The target is a lipocalin-like domain-containing protein from the Pseudomonas fluorescens group.

Target sequence (its residues carry no prefix): MKLTNPSQTLKPLVCELIGAWRLIEYSVVPLSSPTKHHPLGTRPEGLIIYEQHFMAVHIAGNPLATTAIARQPMAYSGHYTYDERNAVITHHIQLSTYEAWANTDQCRHISIEGNRLQLRSVNPITQDDQAVHATLVWEKQA

Starting antibody Fv (heavy chain H: and light chain L:, each numbered sequentially): VH: QVQLVESGAEVKKPGSSVKVSCKASGGTFNKYTISWVRQAPGRGLEWMGRFIPLYDRANYAQNFPGRVTITADKSTSTVYMELRSLTSDDTAVYYCARAKLFSALDVWGQGTMVTVSS VL: AIRMTQSPSTLSASVGDRVTITCRASQTVGISLAWYQQKPGKAPKLLIYDAVVLESGVPSRFSGSGSGTEFTLTISSLQPDDFATYYCQQYFGNYPRTFGQGTRLEIK

Every complex here is a computed model, and every binding outcome is a prediction rather than a measurement.

Would mutating H:Tyr55 to Asp, H:Arg57 to Tyr and H:Phe102 to Tyr hurt the binder's grip on the target?

Result: Yes, predicted binding weakens greatly, and the variant cannot be placed reliably on the target. In the starting design, H:Tyr55 and H:Phe102 both lie against Glu113, and H:Arg57 forms a salt bridge with it. Removing a positive charge and adding a negative one near this glutamate may be costly, but no mutation is isolated. The starting design remains the template, the best so far.

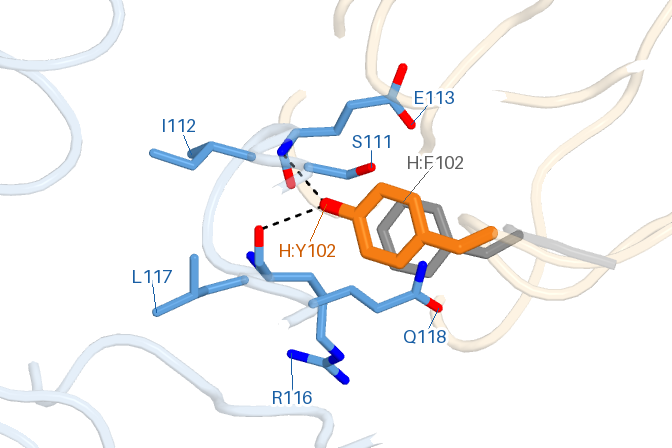
H:Phe102 to Tyr beside Ser111, Glu113, Arg116 and Gln118, with the old side chain gray, the new one orange and the target blue. Each close-up shows one of several predicted models, with close polar atoms joined by dashes; some don't hold up in repeat predictions, and the text doesn't count them.

What verdict would you give H:Tyr55 to Phe alone?

Result: Favourable; predicted binding goes up. This CDR-H2 tyrosine touches Glu113 and Gly114 and hydrogen-bonds to Asn115. Phenylalanine gives up the hydrogen bonds but rests along the loop from Glu113 to Arg116, suggesting that the ring matters more than the hydroxyl. This variant becomes the template.

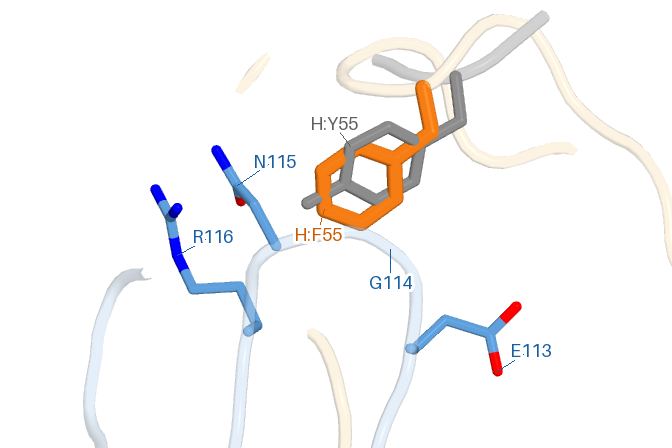
H:Tyr55 to Phe with Glu113, Gly114, Asn115 and Arg116.

Is binding diminished in the H:Leu101 to Phe variant?

Result: Yes, sharply, according to the prediction. In CDR-H3, leucine touches both Glu113 and Arg116, whereas phenylalanine keeps only Glu113. A backbone hydrogen bond between L:Leu54 and Pro34 also disappears. The flat, rigid ring may fit this spot less well than a branched chain.

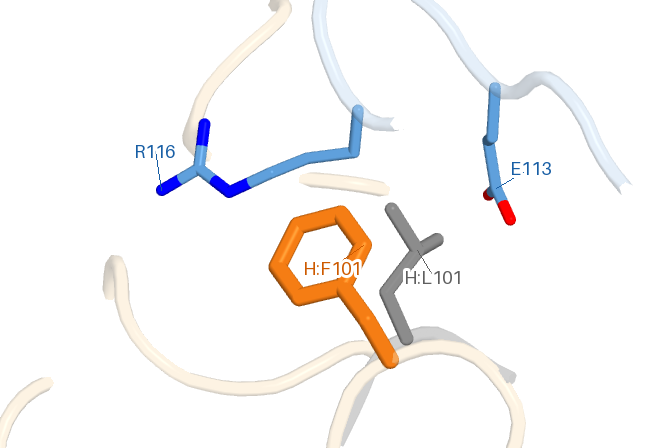
H:Leu101 to Phe with Glu113 and Arg116.

Would mutating L:Ser32 to Phe loosen the binder's hold?

Result: Yes, predicted binding is much weaker, and no dependable complex emerges. This CDR-L1 serine hydrogen-bonds to Arg120. Phenylalanine cannot make that bond, and its bulk may be hard to accommodate in this template.

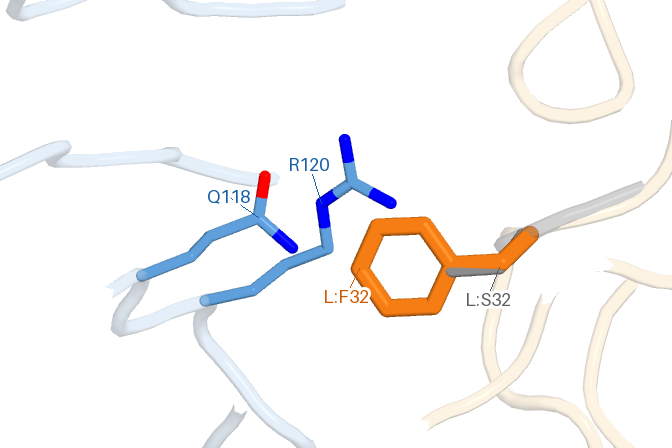
L:Ser32 to Phe, overlaid on the template's pose, with Gln118 and Arg120.

How would you judge H:Phe102 to Ser?

Result: Strongly unfavourable; predicted binding falls and the binder's position becomes uncertain. The CDR-H3 phenylalanine lies across Ser111, Glu113, Arg116, Leu117 and Gln118. Serine is probably far too small to cover this stretch of strands.

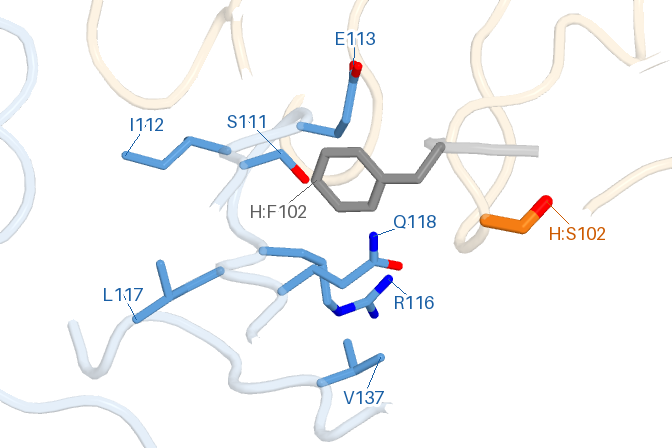
H:Phe102 to Ser with Ser111, Glu113, Arg116, Leu117 and Gln118.

Is binding reduced in the H:Lys100 to Glu variant?

Result: No; it is predicted to be enhanced. The CDR-H3 lysine has no lasting contact with the target, and the glutamate sits near Glu25, where like charges should repel. H:Phe102 also loses Leu117, and L:Leu54 loses its bond to Pro34, so the contacts do not explain the gain. This variant becomes the template.

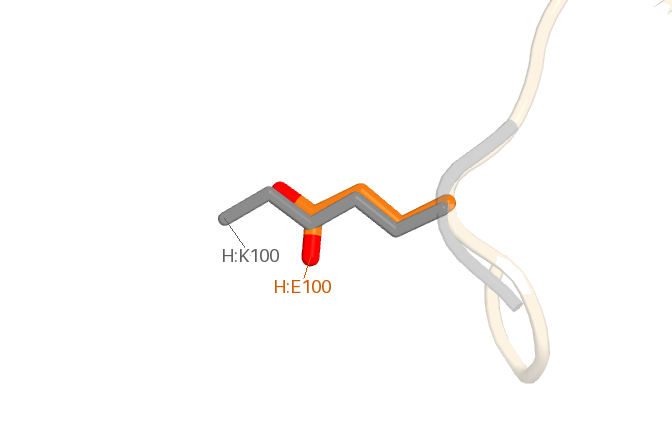
H:Lys100 to Glu, with no target residue close enough to be drawn.

With H:Glu100 in place, would L:Ser32 to Phe hurt the grip?

Result: Yes, predicted binding again drops steeply, with no trustworthy placement of the binder. The mutation still removes the hydroxyl that bonds to Arg120, and the heavy-chain change evidently does not compensate.

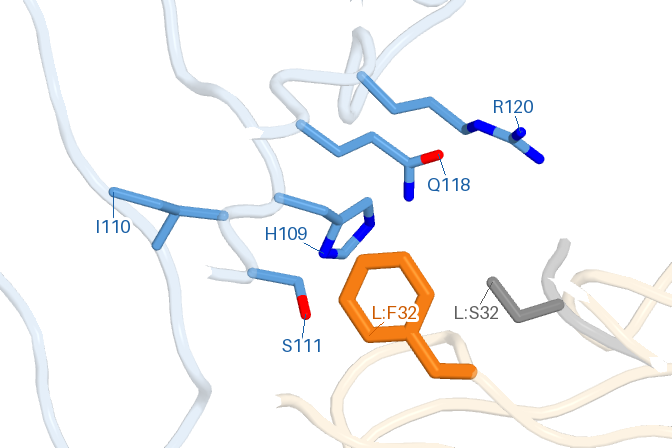
L:Ser32 to Phe with His109, Ser111, Gln118 and Arg120.

What is your verdict on combining H:Arg57 to Lys, H:Phe102 to Thr and L:Gly93 to Lys?

Result: Strongly unfavourable; predicted binding goes down, and the model settles on no clear arrangement. In the template, H:Arg57 pairs with Glu113, H:Phe102 covers the strands, and the backbone of L:Gly93 hydrogen-bonds to Ser111. Losing the ring is a plausible cause, given the serine variant at H:102, but the other mutations may contribute.

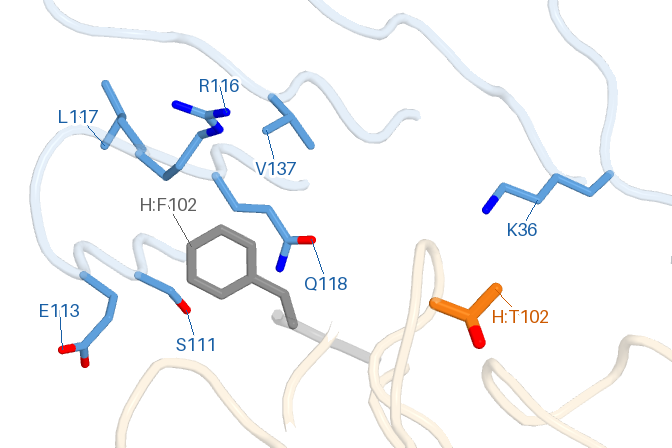
H:Phe102 to Thr, overlaid on the template's pose, with Ser111, Glu113, Arg116 and Gln118.

Is binding diminished in the L:Gly30 to Leu variant?

Result: Yes, predicted binding is greatly diminished. The glycine only grazes His109, while leucine settles against His109 and Val122, so the added contact does not account for the loss. Perhaps CDR-L1 needs a backbone shape that glycine adopts more easily.

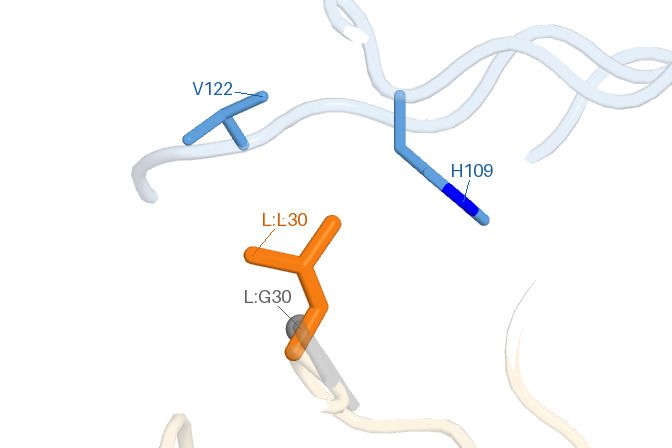
L:Gly30 to Leu with His109 and Val122.

Would L:Thr28 to Asn weaken the hold on the target?

Result: No, predicted binding holds about steady. Both small polar side chains merely brush His109 from the edge of CDR-L1, so there is probably little to gain or lose. The template keeps threonine.

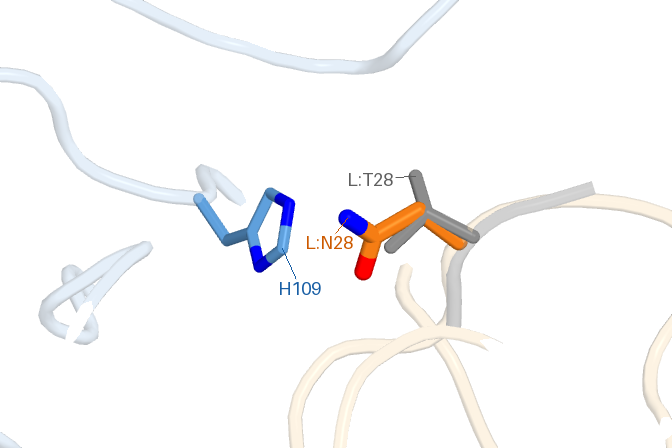
L:Thr28 to Asn with His109.

What verdict would you give L:Ala51 to Val?

Result: Neutral; predicted binding is essentially flat. Neither residue makes persistent contact with the target from this CDR-L2 position. Nearby, L:Val53 gains contact with Lys36 and L:Leu54 with Pro34, to no clear benefit. The template keeps alanine.

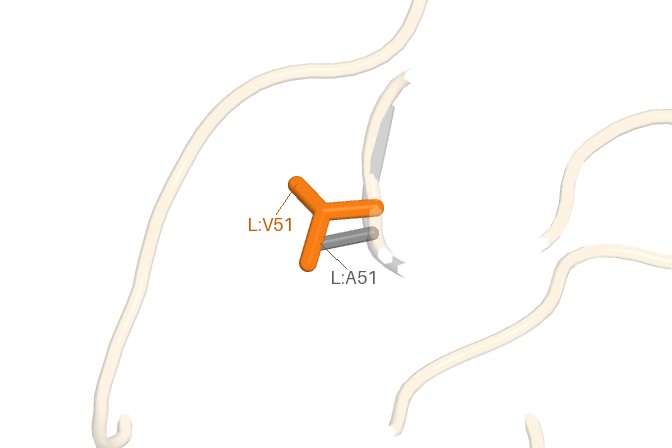
L:Ala51 to Val, with no target residue close enough to be drawn.

Is binding diminished when L:Ser32 to Phe, L:Val52 to Ile and L:Gly93 to Pro come together?

Result: No; the prediction is that it improves. L:Phe32 trades the serine's hydrogen bond for packing against His109 and Arg120. L:Ile52 keeps the valine's contact with Pro34 and also reaches Val29. In CDR-L3, L:Pro93 replaces a backbone hydrogen bond to Ser111 with packing against Ala87, Ile110 and Ser111.

Since L:Phe32 fares badly alone, its companions may help seat the light chain so that the ring fits, though their separate contributions are unknown. All three mutations enter the template.

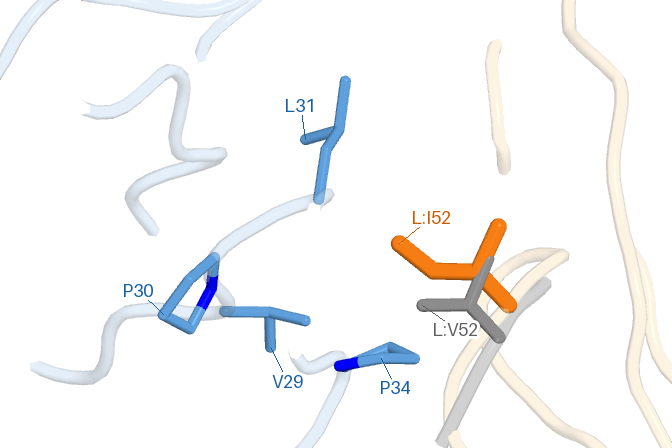
L:Val52 to Ile with Val29, Pro30, Leu31 and Pro34.

Would H:Leu54 to Arg hurt the binder's grip?

Result: No, predicted binding stays about the same. Like the leucine, the new CDR-H2 arginine lies against Arg116, but it brings a like charge close. Its long chain may preserve enough packing to offset any repulsion. The template keeps leucine.

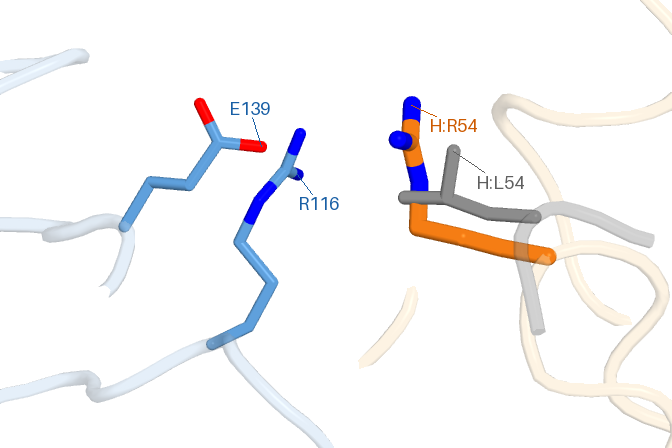
H:Leu54 to Arg with Arg116 and Glu139.

How would you rate H:Glu100 to Thr, L:Thr28 to Ile and L:Tyr95 to Asp together?

Result: Strongly unfavourable; predicted binding falls, and the modelled placement is unreliable. In the template, H:Glu100 sits near Glu25, L:Thr28 skims Asn86, and L:Tyr95 hydrogen-bonds to the backbone of Arg85. Aspartate is too short to stand in for that tyrosine, which may matter, but the blame cannot be assigned to one mutation.

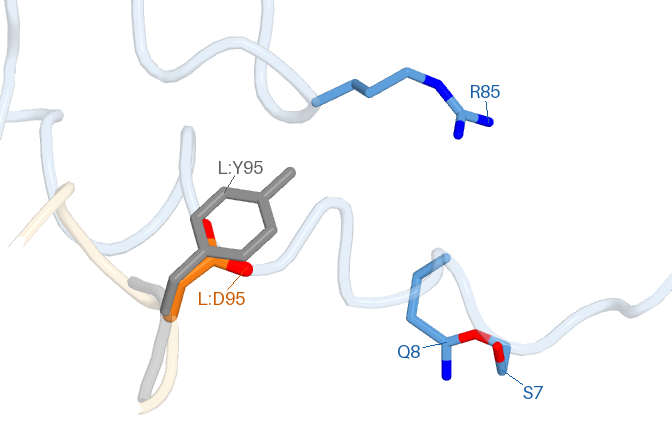
L:Tyr95 to Asp with Ser7, Gln8 and Arg85.

Is binding reduced by H:Glu100 to Tyr, H:Leu101 to Phe and L:Ile31 to Phe?

Result: Yes, predicted binding is far weaker. H:Tyr100 removes the like charge near Glu25 but makes only glancing contact with Glu25 and Val137. H:Phe101 keeps Arg116 and loses Glu113, while L:Phe31 keeps His133 and loses Arg120. Glu113 also loses its salt bridge with H:Arg57 and its contact with H:Ile52. Together, the rings seem to unsettle the fit around Glu113.

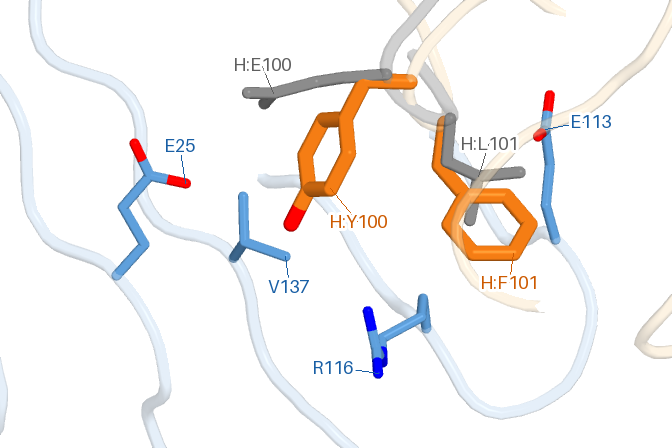
H:Leu101 to Phe and H:Glu100 to Tyr with Glu25, Glu113, Arg116 and Val137.

The best design overall carries H:Tyr55 to Phe, H:Lys100 to Glu, L:Ser32 to Phe, L:Val52 to Ile and L:Gly93 to Pro. It is predicted to bind far better than the starting design, with a confidently modelled interface.

Final sequence: VH: QVQLVESGAEVKKPGSSVKVSCKASGGTFNKYTISWVRQAPGRGLEWMGRFIPLFDRANYAQNFPGRVTITADKSTSTVYMELRSLTSDDTAVYYCARAELFSALDVWGQGTMVTVSS VL: AIRMTQSPSTLSASVGDRVTITCRASQTVGIFLAWYQQKPGKAPKLLIYDAIVLESGVPSRFSGSGSGTEFTLTISSLQPDDFATYYCQQYFPNYPRTFGQGTRLEIK

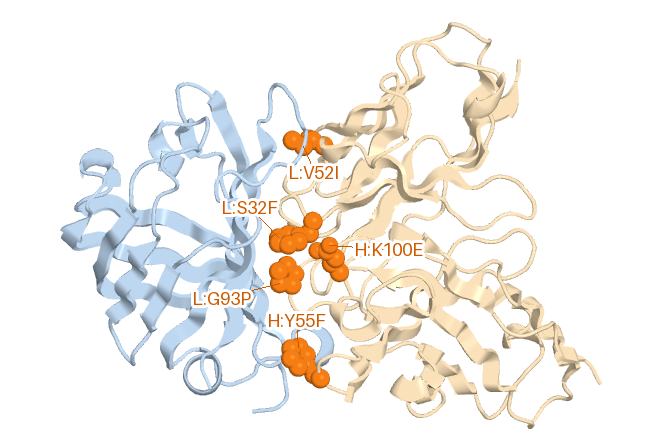
The whole final complex, with the target pale blue, the binder pale orange and the side chains that differ from the start as orange spheres.

What does this target want from a binder? On the heavy chain, the predictions favour surrounding Glu113 with positive charge from H:Arg50 and H:Arg57, and with nonpolar packing from H:Ile52, H:Phe55, H:Leu101 and H:Phe102. They prefer phenylalanine to tyrosine at H:55 and, for unclear reasons, glutamate to lysine at H:100.

On the light chain, the favoured design holds Arg120 with a salt bridge from L:Asp50 and packing from L:Ile31 and L:Phe32. L:Phe92 and L:Pro93 cover the surface around Ala87, L:Ile52 meets Val29 and Pro34, and L:Tyr95 bonds to the backbone of Arg85.

The predictions argue against a small polar residue at H:102, phenylalanine at H:101 and leucine at L:30. They also disfavour introducing L:Phe32 by itself, and support it only in the company of L:Ile52 and L:Pro93.